Side-chain swaps in a minibinder against a DinB family protein

The binder covered two neighbouring areas on its target, a DinB family protein from Cytophagales: a largely helical patch rich in leucine and phenylalanine, and a stretch of strand and loop offering prolines, backbone groups and a lysine. The 80-residue minibinder met them with its second and third helices.

Target sequence: MTKQEIIQKLSEGFNIVETTINQSSNDIIFQQKDNKWSAVQNVQHLILSVKPLNLAFTLPNFALLFFGKLNRNPRNYEEMVNKYHQKLAEGGVSTEQFTPKKELLNREDLIGQFRKVNEIFLKKVNDFTEEDLDKYLLPHPLLGKLTIREMLYFTIYHTLHHHKAILFQVGRD

Starting binder sequence: MSSKEVIKELIEAIEEMKKDNKGDPVLAFVLELEKNWVQDKFEEIVSSDSEDSEEEMEELIEEAIAFLALLKKYLKKKKR

Here is the predicted structure of the unmutated complex.
């Protein structure tokens, strides 16, 4: 995918998550079925997942070179999806840093934070050139050191993955 | 020394370098990112039901050493 295709897919994923929350009642978005994260907990997890990327993207590009250069073939979107599922099947789990907090925001604050963090993210993604997306690595706790493009592929799929969990919790799966 | 002991020593080395470079916010943040990644990856490998656990430990060690080597080379040039 090109940078512009990635931005479009990220924006579509973020919008459908927000739409699903806004179309569901307050009681439904806070409930938990089958001892799984509620809809609002899934949104909070998505916020917690993007925030570290926004911080890392504040680094000047030369600083990213300390994470090394790719020593393998870059993965396409499908290969990144497959790698993520492989790691989940091997027992990969969310760390405490990415686990939703017990005290949950109300709907307005949650959607406001989700919108804000993702607007910042899309702006920073747009500031990279196409070449920069393949040049630099960032570390991922589950997937290892990824190119920025690979990290963005993961973010696209991760958003859709948790949207599916949201649909289950709100009864629209 | 076991792979787990080597990783713990590498985490301490990264933390010491972060403390030694508190006056450079870019380097301090890069070191914080590397430390957190090494810690999180180590915890993932330990908790994983993977048959490749030892190989993943060795790869983590190699990547952390490569990071430290690049940073030490940069700091040597910076002092000149």
């Amino acid at each position: 995918m090109t940078k512009q295709e990635i931005i479009q897919k990220l924006s579509e994923g973020f919008n459908i998550v927000e739409t699903t929350i806004n179309q569901s009642s307050n009681d439904i978005i806070f409930q938990q079925k089958d001892n799984k994260w509620s809809a609002v907990q899934n949104v909070q997890h998505l916020i917690l997942s993007v925030k570290p990327l926004n911080l890392a993207f504040t680094l000047p590009n030369f600083a990213l070179l300390f994470f090394g250069k790719l020593n393998r073939n870059p993965r396409n979107y499908e290969e990144m999806v497959n790698k993520y599922h492989q790691k989940l099947a091997e027992g990969g789990v969310s760390t405490e840093q990415f686990t939703p907090k017990k005290e949950l925001l109300n709907r307005e604050d949650l959607i406001g934070q989700f919108r804000k963090v993702n607007e910042i993210f899309l702006k920073k993604v747009n500031d990279f050139t196409e070449e920069d997306l393949d040049k630099y690595l960032l570390p991922h706790p589950l997937l290892g050191k990824l190119t920025i493009r690979e990290m963005l592929y993961f973010t696209i799929y991760h958003t859709l993955h948790h949207h599916k969990a949201i649909l289950f919790q709100v009864g629209r799966d | 020394m076991s792979s787990k002991e080597v990783i713990k020593e590498l985490i301490e080395a990264i933390e010491e370098m972060k403390k030694d470079n508190k006056g450079d916010p870019v380097l301090a943040f890069v070191l914080e990112l590397e430390k957190n990644w090494v810690q999180d990856k180590f915890e993932e490998i330990v908790s994983s039901d993977s048959e490749d656990s030892e190989e993943e430990m060795e790869e983590l060690i190699e990547e952390a050493i490569a990071f430290l080597a690049l940073l030490k080379k940069y700091l040597k040039k910076k002092k000149r």

All structures and outcomes here were computed, and none was measured experimentally. Each variant was built on and compared with the baseline, the best design up to that point. Every swap was in the binder.

The first swap was glutamate 44 to aspartate, at a second-helix position resting against target Leu142. It was predicted to be neutral for binding, so the starting design remained the baseline. Asp44 only grazed target Gly92 and Leu142, suggesting that the original packing contributed little.

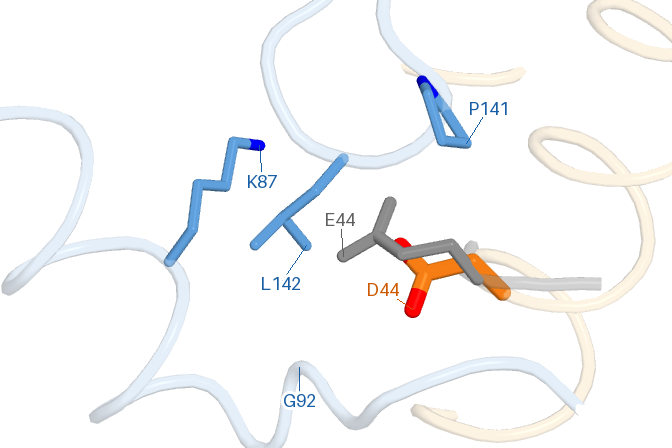
Glutamate 44 to aspartate near target Gly92 and Leu142, with the old side chain gray, the new one orange and target residues blue. Only one of the repeated predictions is pictured each time, with dashes for its possible hydrogen bonds; the discussion ignores those that don't recur across predictions.

Aspartate 49 to glutamate, in a loop brushing target Glu90, came with phenylalanine 67 to arginine, where the binder's ring met target Phe66 and Phe67. The pair probably impaired binding greatly, according to the model. No reliable pose emerged. Placing a charge against two aromatic rings seemed the likelier cause, though neither swap was isolated.

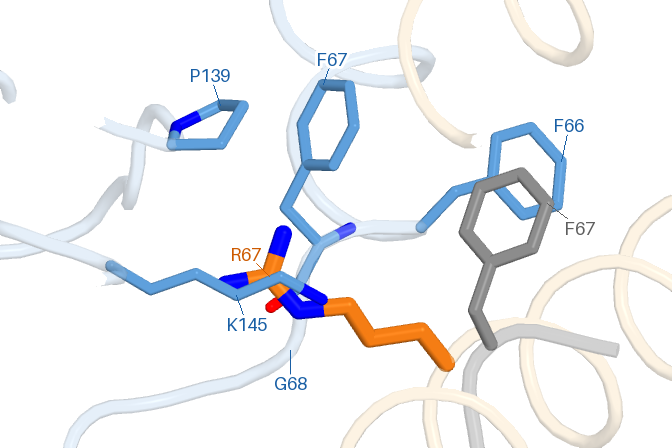
Binder phenylalanine 67 to arginine, with target Phe66 and Phe67.

Glutamate 34 to tyrosine was paired with tryptophan 37 to tyrosine. Glu34 formed a salt bridge with target Lys145, while Trp37 lay against target Pro139 and Lys145 and hydrogen-bonded to the His140 backbone. Given these swaps, the model expected greatly diminished binding. The binder's placement became uncertain, perhaps through losing the salt bridge, the broad indole ring, or both.

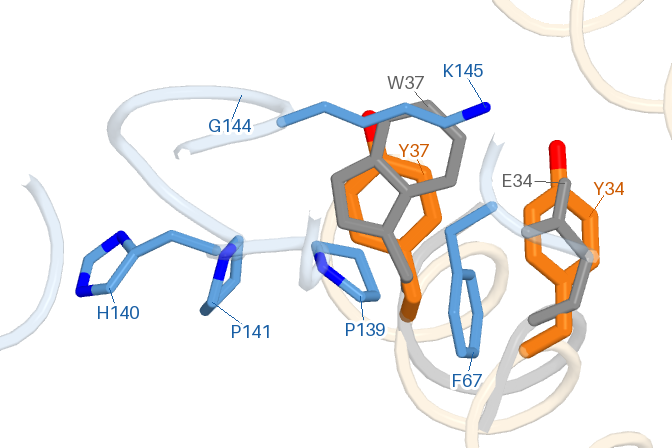
Glutamate 34 and tryptophan 37 to tyrosine, with target Pro139, His140 and Lys145.

Valine 30 to leucine enlarged a second-helix residue nestled against target Leu59 and Phe66. The computed verdict on binding was strongly unfavorable. The model could not settle on a complex, which suggested little room for a longer, differently branched side chain.

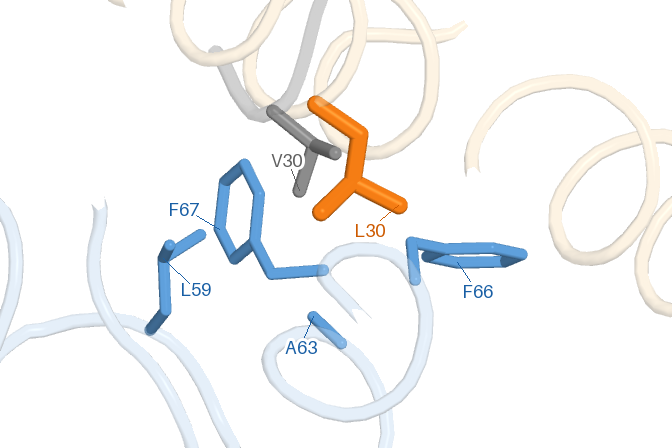
Valine 30 to leucine, with target Leu59, Ala63 and Phe66.

Valine 30 to tryptophan changed the same contact with target Leu59 and Phe66. This variant's predicted binding was greatly diminished, again without a dependable pose. Taken with leucine, it implied that fit mattered more here than added hydrophobic surface.

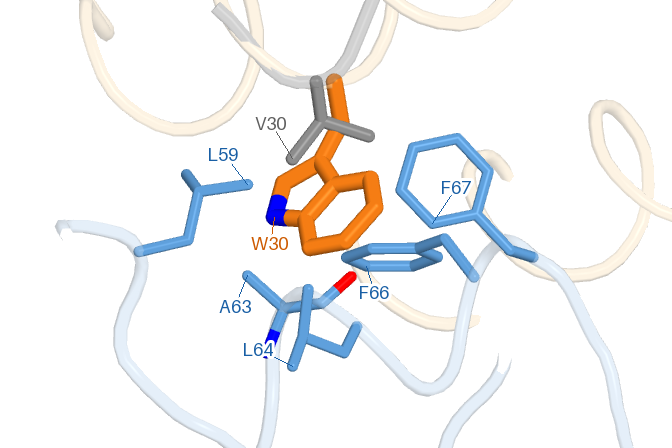
Valine 30 to tryptophan, with target Leu59, Phe66 and Phe67.

Tyrosine 74 to phenylalanine removed the hydroxyl from a third-helix ring touching target Phe66. The swap was predicted to be very unfavorable for binding and left the docking unresolved. The known contacts did not explain why the hydroxyl should matter so much.

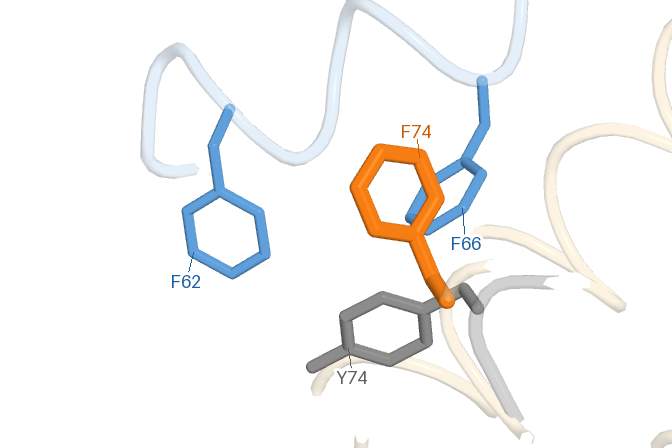
Tyrosine 74 to phenylalanine, with target Phe62 and Phe66.

Valine 26 to phenylalanine, valine 30 to leucine and leucine 71 to histidine came together. On the target, Val26 touched Pro60, Val30 touched Leu59 and Phe66, and Leu71 touched Phe66. By the model's estimate, the combination probably weakened binding severely. No clear pose was found. Leu30 had done similar damage alone, so the other swaps could not be judged.

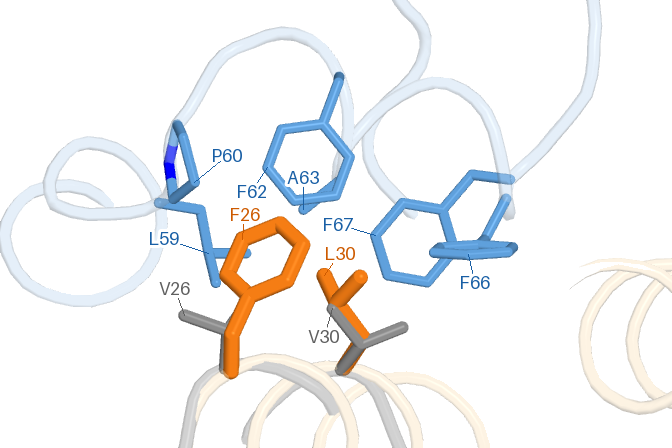
Valine 26 to phenylalanine and valine 30 to leucine, with target Leu59, Pro60 and Phe66.

Glutamate 34 to methionine replaced the salt-bridge partner of target Lys145, and aspartate 40 to threonine changed a residue lying against target Thr95 and Pro141. Given both, the model expected much weaker binding and could not place the binder reliably. The missing salt bridge was again a plausible cause, but Thr40 may have contributed.

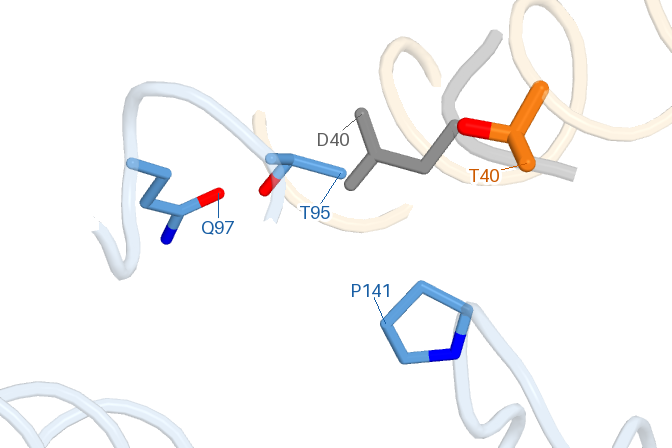
Aspartate 40 to threonine, with target Thr95 and Pro141.

Glutamate 44 to aspartate returned alongside leucine 71 to glutamate, at positions touching target Leu142 and Phe66 respectively. The modelled verdict on binding was very unfavorable, with no trustworthy pose. Since Asp44 alone had been neutral, suspicion fell on Glu71, a carboxylate where a hydrophobic side chain had covered an aromatic ring.

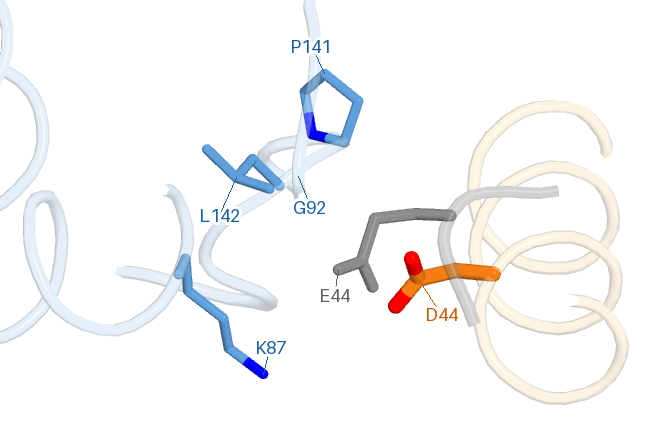
Glutamate 44 to aspartate, with target Lys87, Gly92 and Leu142.

Another variant combined glutamate 34 to valine, glutamate 44 to aspartate and serine 48 to asparagine. The old residues respectively paired with target Lys145, touched Leu142 and hydrogen-bonded to the Glu90 backbone. Predicted binding fell steeply, and the pose was uncertain. All three variants lacking Glu34 had fared badly, pointing to its salt bridge, although each carried other swaps.

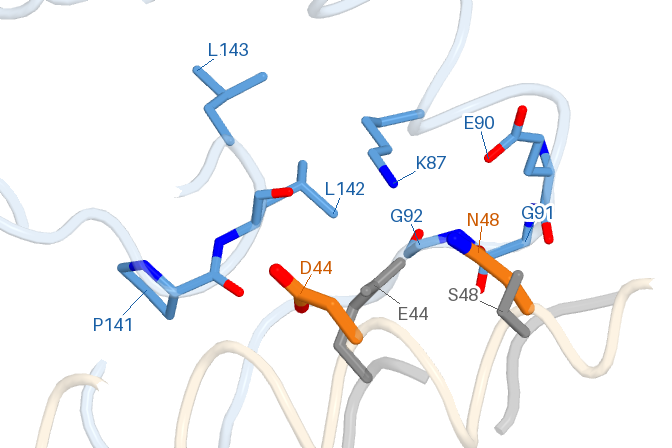
Glutamate 44 to aspartate and serine 48 to asparagine, with target Glu90 and Leu142.

Leucine 27 to proline and phenylalanine 67 to leucine altered two residues touching target Phe66, the second of which also met target Phe67. The pair was computed to be highly unfavorable for binding, and no convincing complex formed. Proline may have disrupted the second helix, or leucine may have covered the target's rings less fully.

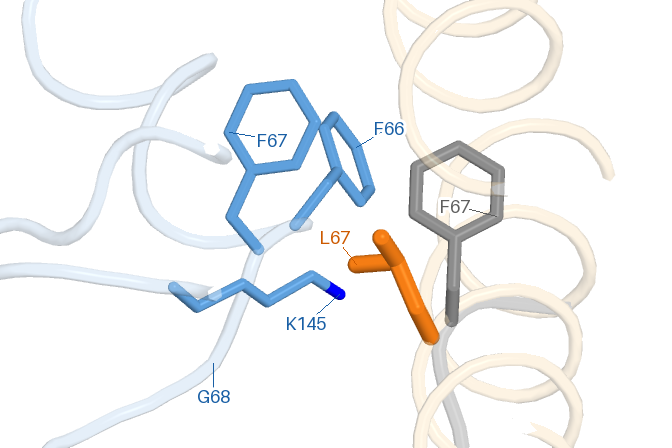
Binder phenylalanine 67 to leucine, with target Phe66 and Phe67.

Valine 26 to alanine trimmed the residue against target Pro60, while leucine 70 to phenylalanine enlarged one against target Phe66. In the model, these probably impaired binding greatly. With no secure pose, lost packing could not be distinguished from crowding. The starting design was still the baseline.

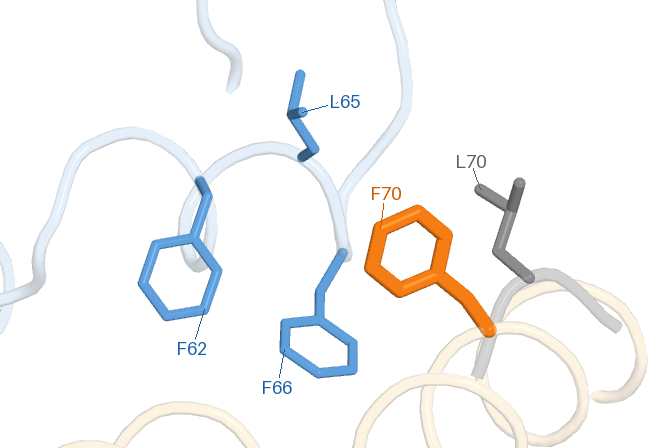
Leucine 70 to phenylalanine, with target Phe62, Leu65 and Phe66.

Lysine 41 to glutamine changed a second-helix residue that hydrogen-bonded to the backbone of target Leu142 and sat near target Lys87. Given this swap, the model expected improved binding, and the variant became the baseline. Gln41 bonded to the backbone of target Pro141 instead. It probably relieved repulsion between the lysines while still supplying a hydrogen bond.

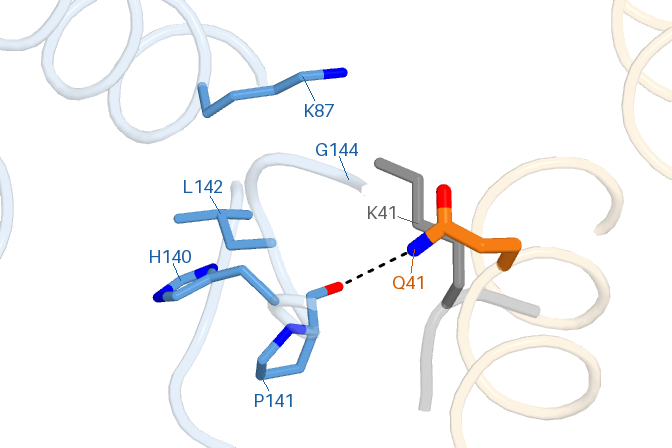
Lysine 41 to glutamine, with target Lys87, Pro141 and Leu142.

Tryptophan 37 to methionine replaced a ring that now lay against target Pro139, Gly144 and Lys145. The predicted verdict on binding was neutral, and Trp37 stayed. Met37 touched the same residues plus target His140. Elsewhere, binder Gln41 gained a hydrogen bond to the backbone of target Leu142, and binder Glu56 approached the similarly charged target Glu90. A flexible hydrophobic chain could apparently stand in for the ring.

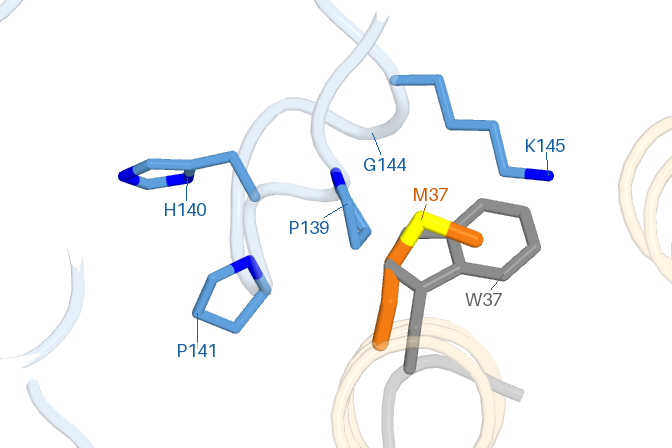
Tryptophan 37 to methionine, with target Pro139, His140 and Lys145.

Valine 26 to lysine came with glutamate 63 to glutamine. Val26 touched target Pro60, and Glu63, on the third helix, lay along target Lys145 in a salt bridge. This variant's modelled binding was greatly diminished. Lys26 touched target Leu59 and hydrogen-bonded to the Thr58 backbone, but Gln63 hardly reached Lys145, and binder Gln41 lost its bond to target Pro141. Those losses may have outweighed the new contacts, though neither swap could be singled out.

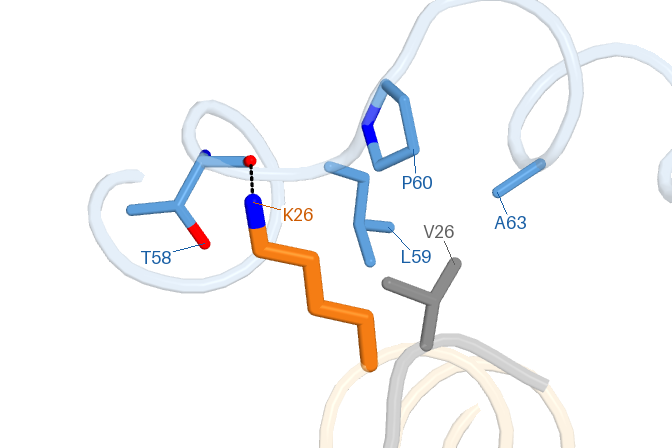
Valine 26 to lysine, with target Thr58, Leu59 and Pro60.

Phenylalanine 29 to methionine was combined with leucine 70 to arginine. Phe29 covered target Leu55, Ala56 and Leu59, and Leu70 touched target Phe66. The pair was predicted to be highly favorable for binding, and both joined Gln41 in the baseline. Met29 kept the Leu55 and Leu59 contacts, while Arg70 hydrogen-bonded to the Phe66 backbone despite lying near the positive target Lys145. The gain could have come from that bond, methionine's adaptable shape, or both.

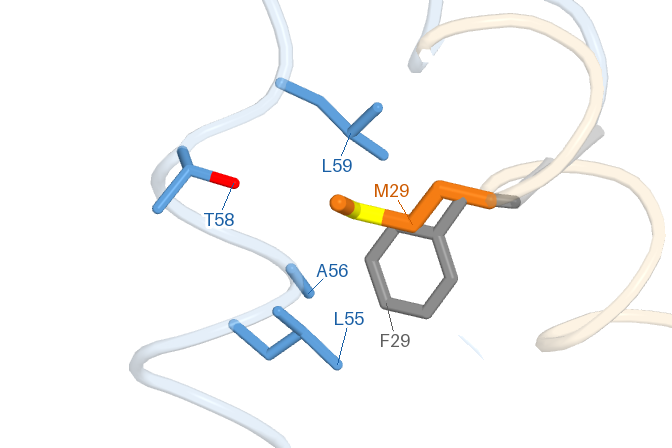
Phenylalanine 29 to methionine, with target Leu55, Ala56 and Leu59.

Leucine 33 to methionine, glutamate 56 to glutamine and leucine 71 to methionine were made together. Leu33 touched target Ala56 and Phe67, Glu56 formed a salt bridge with target Lys87 but sat near target Glu90, and Leu71 touched target Phe66. The set probably improved binding, according to the model, and all three were kept. Met33 added target Pro139 to its contacts, Met71 stayed on Phe66, and Gln56 made no consistent contact. Methionine's reach or reduced repulsion may have helped, but the effects were not separated.

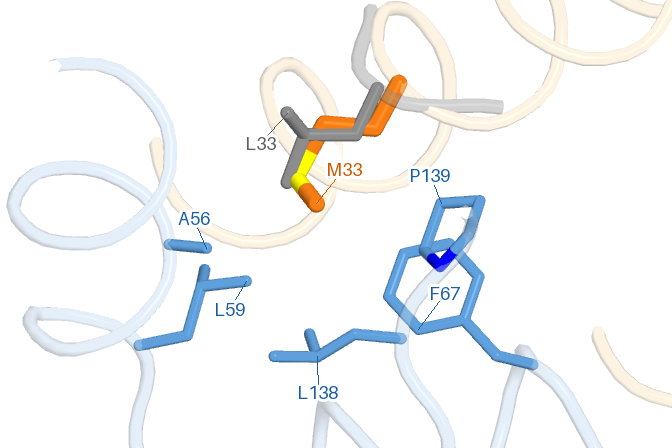
Leucine 33 to methionine, with target Ala56, Phe67 and Pro139.

That variant was the best overall, with predicted binding far better than the starting design's. It carried Met29, Met33, Gln41, Gln56, Arg70 and Met71, and its interface was modelled with confidence.

Final binder sequence: MSSKEVIKELIEAIEEMKKDNKGDPVLAMVLEMEKNWVQDQFEEIVSSDSEDSEEQMEELIEEAIAFLARMKKYLKKKKR

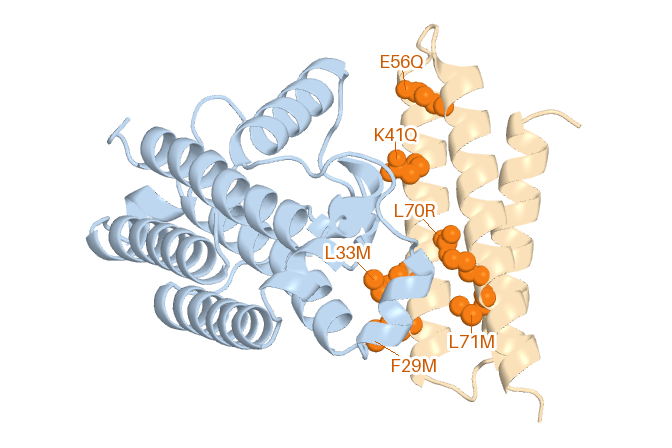
The whole final complex, with the target pale blue, the binder pale orange and side chains differing from the start as orange spheres.

The predictions favored close, mostly hydrophobic packing around target Phe66, supplied by binder Leu27, Val30, Phe67, Met71 and Tyr74. Beside these, binder Val26 covered target Pro60, and methionines suited positions 29 and 33, at least in combination with other swaps. Position 37 accepted tryptophan or methionine against target Pro139. The favored polar contacts were salt bridges from binder Glu34 and Glu63 to target Lys145, and hydrogen bonds to the target backbone from a neutral Gln41 and a long Arg70.

The clearest things to avoid, by prediction, were a larger side chain at binder position 30, loss of the Tyr74 hydroxyl, and lysine at 41 near target Lys87. Combined swaps also argued, less directly, against charges at binder positions 67 and 71, proline in the second helix, and removing either acidic partner of target Lys145.